# Fitting a minibinder to a thermonuclease family protein

The starting design is a three-helix, 63-residue minibinder that lies against a thermonuclease family protein from Comamonadaceae.

Target sequence: MLKRWRRRARAAVLTALGLAGGLIGGWAGGWWDVPWLDDLGILGGLGGNRTPQACIVTKVSDGDTLQARCTQGSRKPALHKVRLRAIDAPELRQAYGQQARLALTRLCLSASFTLPPKPRTDQYGRLLLDLECGGVDVAQRMVGTGMAWVYHHEAQRYPALVALQAQARRSGKGLWGQAKPQEPWLWRKQHAR

Starting binder: MTRREEMERLLDAVNRAYEAQKADLSDEDQEAMDFYKGYAEELIEDGEYEFFMRVVIAMLMIL

The two are predicted to dock like this:
Amino acid sequence: MLKRWRRRARAAVLTALGLAGGLIGGWAGGWWDVPWLDDLGILGGLGGNRTPQACIVTKVSDGDTLQARCTQGSRKPALHKVRLRAIDAPELRQAYGQQARLALTRLCLSASFTLPPKPRTDQYGRLLLDLECGGVDVAQRMVGTGMAWVYHHEAQRYPALVALQAQARRSGKGLWGQAKPQEPWLWRKQHAR
Amino acid sequence: MTRREEMERLLDAVNRAYEAQKADLSDEDQEAMDFYKGYAEELIEDGEYEFFMRVVIAMLMIL
Repeated sequence: MLKRWRRRARAAVLTALGLAGGLIGGWAGGWWDVPWLDDLGILGGLGGNRTPQACIVTKVSDGDTLQARCTQGSRKPALHKVRLRAIDAPELRQAYGQQARLALTRLCLSASFTLPPKPRTDQYGRLLLDLECGGVDVAQRMVGTGMAWVYHHEAQRYPALVALQAQARRSGKGLWGQAKPQEPWLWRKQHAR
Repeated sequence: MTRREEMERLLDAVNRAYEAQKADLSDEDQEAMDFYKGYAEELIEDGEYEFFMRVVIAMLMIL
């Protein structure tokens, strides 16, 4: 009964979207797998393992972590967790944590990007990436608006971000409007179990 | 019907679907749905209907 209601609710919503936007809904049966859609959607040819992975941001977990769905050629889509390499955002339960998540969501949700070949991963299997969303450098936007810190282990690799952080701090932007902003890595130590 | 009213009706339908399926979703997915619901409401208030549609599509992908 609940699953039947779920399908009816989704169908009504997808019908409304179809009337407004047309053929992207995915219910058209096989349109996902036709070669001309691959040519339009991925820009890569059907070159086997050399086809670039096209990714779309599907979920933002916090101000420095998101999930993307990536497709390579005709293979089934894969979900990847992505950690933004250069920044450290407040934790969700930390002050400004939800604001940082909202800022990253506004910047990157549904944005597309191409996955570099052999991306680095961390010990948790997350892809370590520097991203642009809608032509905007994500780390620069998040740091420059006071929504994230420069990640302290990466600071020497990103001197421009360190300068942007200093400017955001002087201007009291975002998290820097707090009387005593706390580094997320110190906050994590204090709330670790 | 105005664009605002269409967006409000669409969000209401998605929210009803979410509430019907809430117990079947993981805690992480429930938290994401609650976050997107609040954000979608703000986007209607701001008249940002293109980005509102992106948020609604993300909510449907969770459900």

On binder helix 2, E28 and D29 form salt bridges with target K59, and E31 forms one with target R101. Binder F35 and Y39 lie along the target helix bearing L102 and T105, while Y36 reaches a neighboring strand. Loop residue E48 pairs with target R106, and helix 3 covers target R106, L109 and S110.

Nothing here is measured in a laboratory: both the structures and the effect of each change are computed. Each step modifies the best design so far, called the parent, and changes are always in the binder.

## Helix 3 and the margins of the interface

Step 1 changes R to A at position 54, where the arginine rests against target S110. Probably, this leaves the binder holding the target less tightly. No reliable bound arrangement emerges, which suggests that a methyl group cannot replace the long, charged side chain. The parent stays.

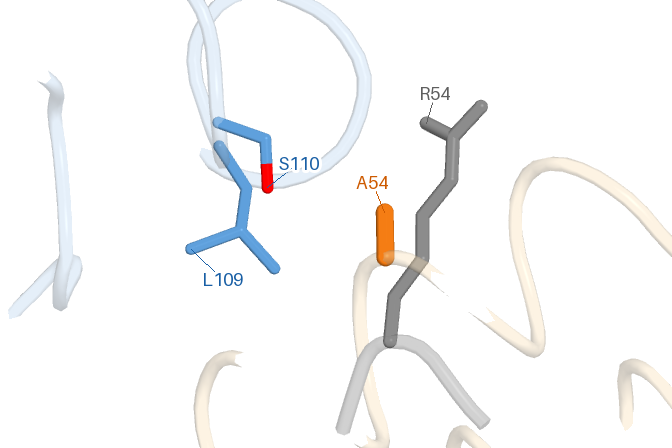
R to A at position 54 near target L109 and S110, with the old side chain gray, the new one orange and target residues blue. Each close-up shows one of several predicted models, with close polar atoms joined by dashes; only those that persist from model to model count as bonds in the text.

Step 2 changes D to E at position 34, a helix 2 site without lasting target contact. The predicted affinity hardly moves. The longer acid finds no partner either, and is not kept.

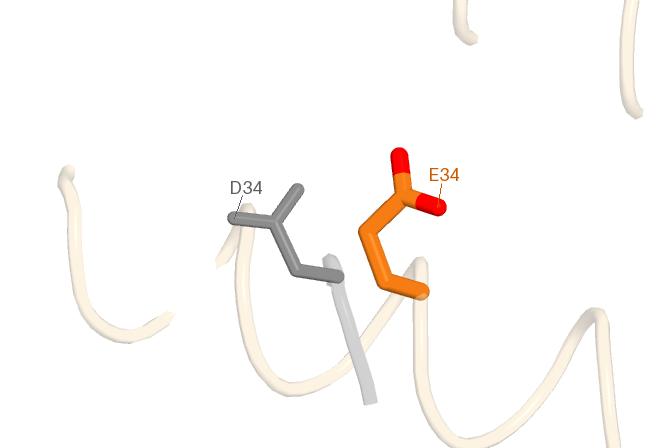
D to E at position 34, with no target residue near enough to draw.

Step 3 changes M to Q at position 53 in helix 3, where methionine grazes target L17. This makes little difference to modelled binding. Glutamine lies against target W31 and hydrogen-bonds to its backbone, but that may only repay the cost of taking the amide out of water. The parent stays.

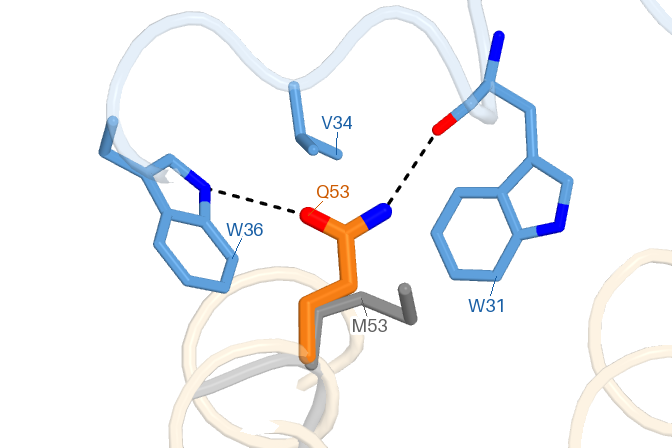
M to Q at position 53 near target W31, V34 and W36, with the old binder overlaid on the new pose.

Step 4 changes Q to R at position 21 in helix 1 and V to K at position 55 in helix 3. The old residues lightly touch target R6 and L109, respectively. With this pair, the binder is expected to bind less tightly. It has no dependable placement and is dropped. Arginine near another arginine, or lysine beside a leucine, could be responsible.

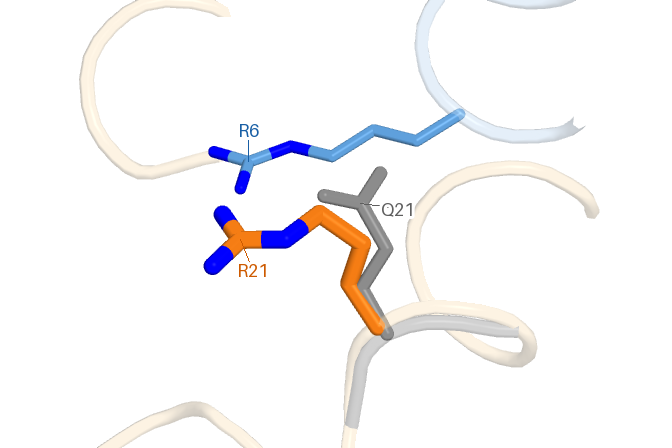
Q to R at position 21 near target R6, with the variant overlaid on the parent's pose.

Step 5 changes E to L at position 42, a helix 2 site with no consistent contact. Assuming the binder acquires this leucine, the complex should be about as stable as before. The new hydrophobic surface finds no steady partner, and the parent stays.

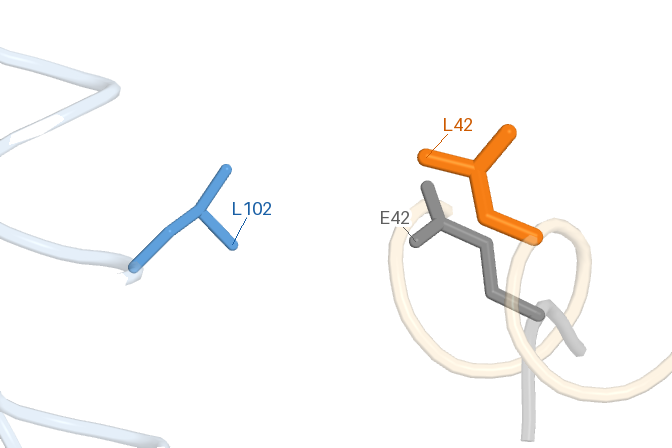
E to L at position 42 near target L102.

## Around target S110, K59 and R106

Step 6 changes A to V at position 13, F to I at 51, R to Y at 54 and L to E at 63. In the parent, F51 lies on target R106 and R54 on S110, while A13 brushes target V13 and L63 brushes R6 and R10. Probably, the combination weakens binding. No convincing pose is found, this step alone cannot assign blame, and the set is discarded.

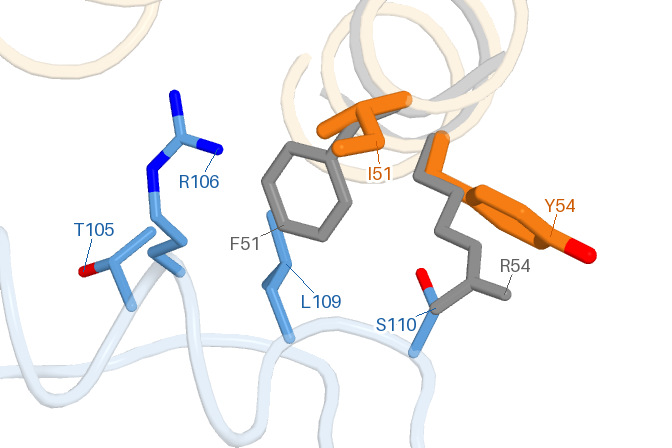
R to Y at position 54 and F to I at 51 near target T105, R106, L109 and S110, overlaid on the parent's pose.

Step 7 makes only the change of R to Y at position 54, beside target S110. The computed affinity moves downward. The pose is again uncertain, so this change could account for step 6. Bulk alone apparently cannot replace arginine, which stays.

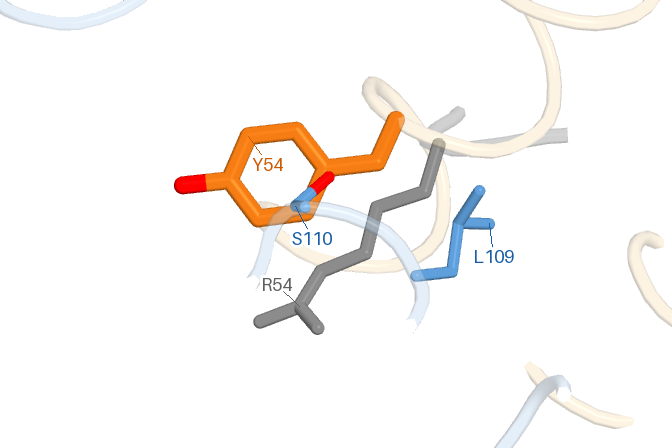
R to Y at position 54 near target L109 and S110.

Step 8 changes R to D at position 16, a helix 1 site with no regular contact, and R to K at position 54, against target S110. Predicted binding is essentially unchanged. D16 remains unengaged, and K54 keeps the S110 contact. Compared with alanine and tyrosine, lysine suggests that this site suits a long, flexible, positive side chain. The parent stays.

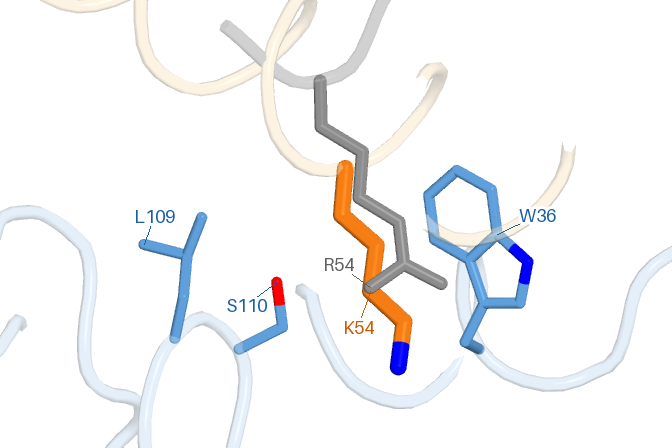
R to K at position 54 near target W36, L109 and S110.

Step 9 changes E to Y at position 28 and Y to E at 36. E28 pairs with target K59, while Y36 hydrogen-bonds to the backbone of target V60 and leans on L109. With this swap, the binder is expected to bind less tightly. It has no trustworthy pose and is set aside. Losing either the charge pair or the ring's contacts could explain this.

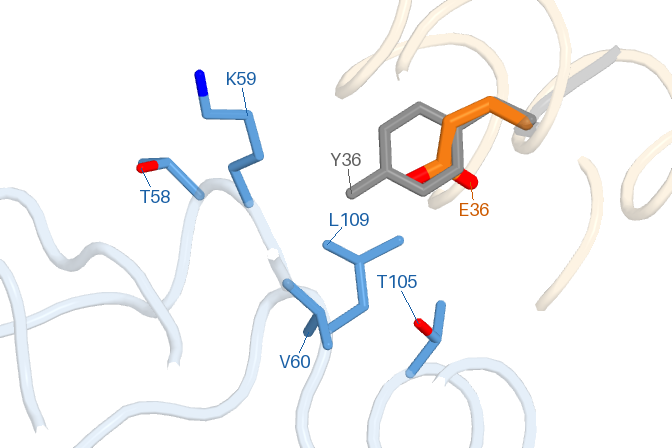
Y to E at position 36 near target K59, V60 and L109, with the variant overlaid on the parent's pose.

Step 10 changes F to R at position 51 and L to M at 60, helix 3 sites resting on target R106 and V13. The modelled complex is about as stable as before. The binder shifts, R51 only skims R106, and M60 loses steady contact. Binder E42 replaces E48 as the salt-bridge partner of R106, perhaps offsetting the losses. Neither change is kept.

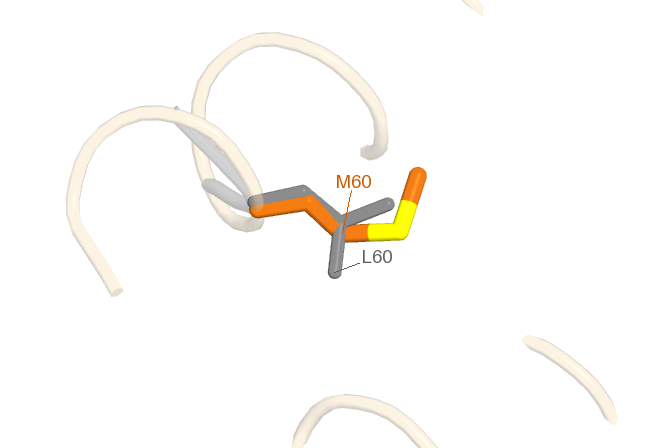
L to M at position 60, with the old binder overlaid on the new pose and no target residue near enough to draw.

## Along the target helix from R101 to R106

Step 11 changes F to Y at position 35 and F to M at 51. F35 lies across target R101, L102 and T105, and F51 on R106. Probably, the pair leaves the binder holding the target far more tightly. Y35 keeps only R101, while M51 touches both T105 and R106. Binder R54 now hydrogen-bonds to the backbone of target R106, L107 and L109. Exposed carbonyls at a helix end suit arginine, and flexible methionine may let it settle there, though neither change is isolated. This variant becomes the parent.

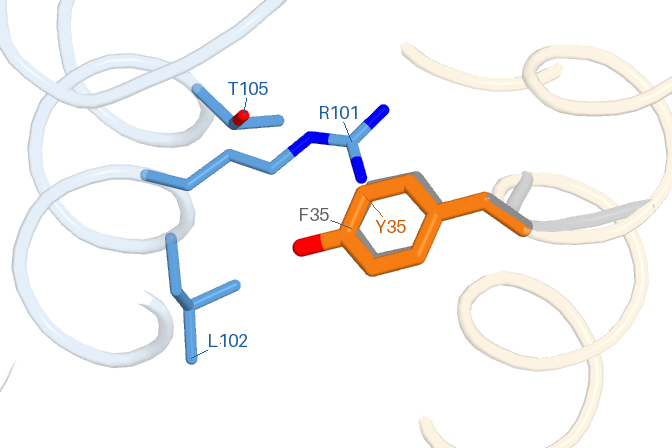
F to Y at position 35 near target R101, L102 and T105, with the old binder overlaid on the new pose.

Step 12 changes Y to L at position 39, where tyrosine contacts target L102 and T105 and hydrogen-bonds to R106. The predicted affinity moves upward. Leucine retains only L102, and binder M53 gains contact with target W32. A compact hydrophobic side chain may seat the helix better, outweighing the lost hydrogen bond. This is the new parent.

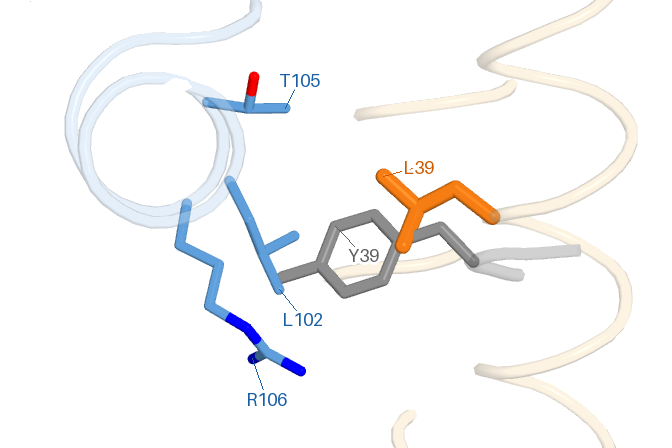
Y to L at position 39 near target L102, T105 and R106.

Step 13 changes E to Q at positions 28 and 31, L to R at 43 and L to K at 60. E28 pairs with target K59 and K81, and E31 with R101. L43 grazes target R106, and L60 rests on V13. The set hurts modelled binding. In a shifted pose, those salt bridges vanish, R43 sits near the like charge of R106, and K60 lies on target W32. Binder E6 and M53 lose contact with target L23 and W32. Every change makes the binder more positive, plausibly a poor match for this basic surface. The parent stays.

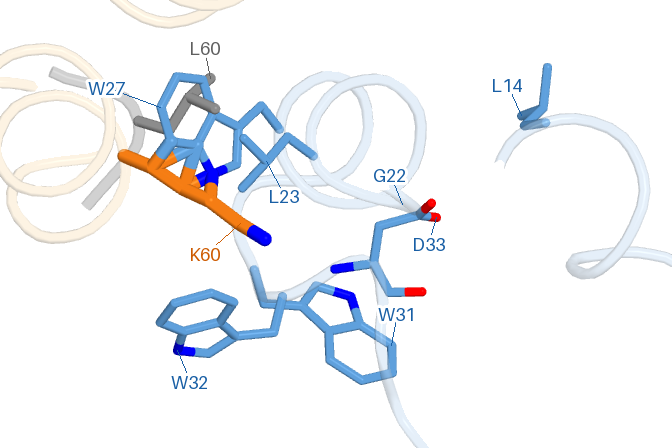
L to K at position 60 near target L14, W27, W31 and W32.

Step 14 changes E to R at position 41, a helix 2 site without stable contact. The binder is expected to bind about as tightly as before. Arginine is also unengaged, so charge seems to matter little here. It is not kept.

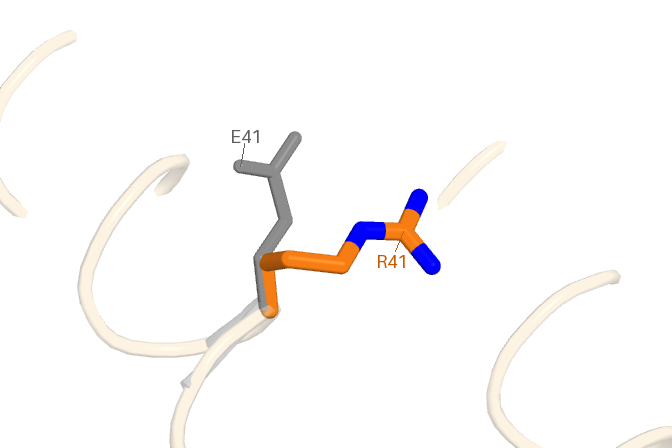
E to R at position 41, with the old binder overlaid on the new pose and no target residue near enough to draw.

## Helix 1, position 35 and the target's N-terminal region

Step 15 changes A to L at position 17, which just reaches target V13, and Y to F at 35, which lies on target R101. With both, the complex is predicted to be less stable. Yet binder L17 now contacts target A9 and V13, and F35 adds T105. These added contacts do not explain the decline, and the parent stays.

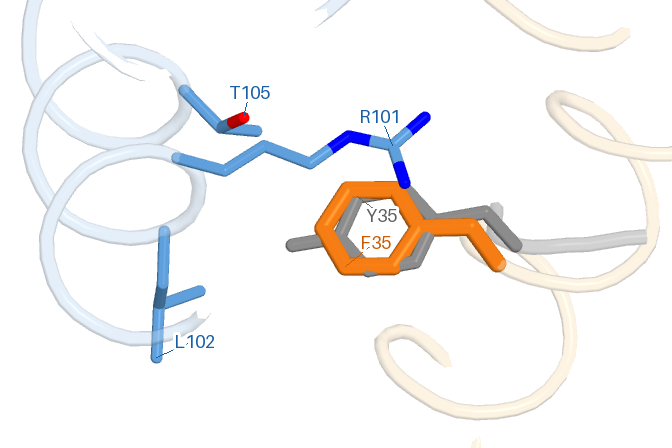
Y to F at position 35 near target R101, L102 and T105.

Step 16 changes L to I at position 10, against target L17, and A to L at 17, near target V13. Probably, binding remains about as tight. I10 keeps its partner and binder L17 meets target W5 and A9, while the contacts of binder E6 and M53 with target L23 and W32 disappear. The leucine's tolerance here hints that step 15 suffers from losing the Y35 hydroxyl. The parent stays.

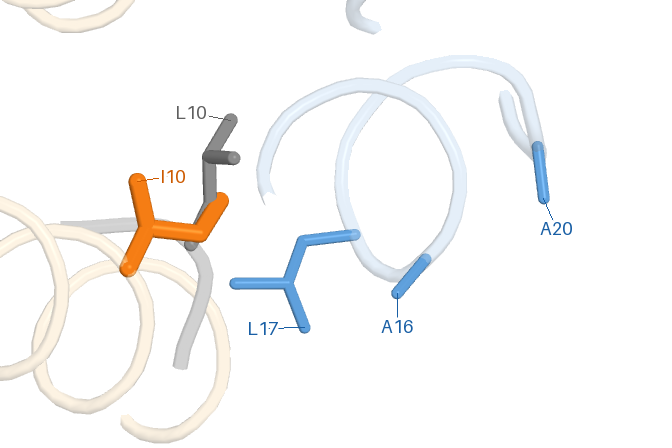
L to I at position 10 near target A16, L17 and A20.

Step 17 changes R to E at position 3, L to I at 10, A to L at 17 and D to N at 46. In the parent, R3 lies on target W27, L10 on L17 and A17 lightly on V13, while D46 has no steady partner. The computed affinity moves upward, and the changes are kept.

The pose shifts, again giving up the target L23 and W32 contacts. Binder E3 and E6 form salt bridges with target R6 and R10, I10 spans target V13, L14 and L17, and R9 meets target L19. Binder L17 only brushes target L17, and N46 stays unengaged. Since the changes at 10 and 17 are neutral as a pair, the gain seems to need E3, N46 or both. The new charge pairing makes E3 the likelier contributor.

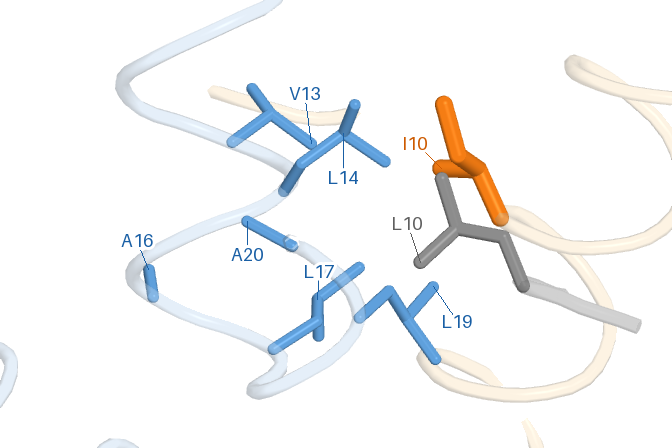
L to I at position 10 near target V13, L14, L17 and L19.

## What the target asks of a binder

The best design comes from step 17 and combines the changes of steps 11, 12 and 17. It is predicted to bind far more tightly than the starting design, with a confidently modelled interface.

Final binder: MTEREEMERILDAVNRLYEAQKADLSDEDQEAMDYYKGLAEELIENGEYEMFMRVVIAMLMIL

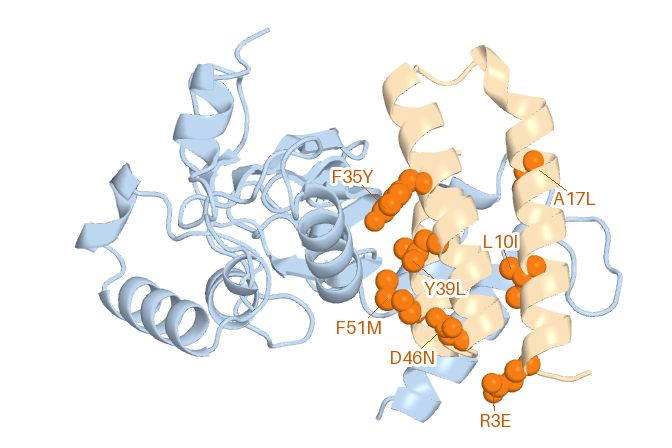
The final complex, with the target pale blue, the binder pale orange and side chains that differ from the start as orange spheres.

The predictions favor acids facing the target's basic residues: binder E28 and D29 at K59, E31 at R101, E48 at R106, and E3 and E6 at R6 and R10. Position 54 favors a long, positive side chain, with arginine bonding to the backbone around target R106 to L109.

Between these charges, the models favor compact leucine at 39 against target L102. They also support tyrosine at 35 together with methionine at 51, and retain Y36 against the target V60 backbone. Hydrophobic I10, V14, V56 and L60 cover the target patch around V13 and L17.

The predictions argue against alanine or tyrosine at 54. From combined changes only, they also caution against removing the acids at 28 and 31, replacing the tyrosines at 35 and 36, or adding positive charge at 21, 43, 55 or 60. The changes tried at the non-contacting positions 34, 41 and 42 make little predicted difference.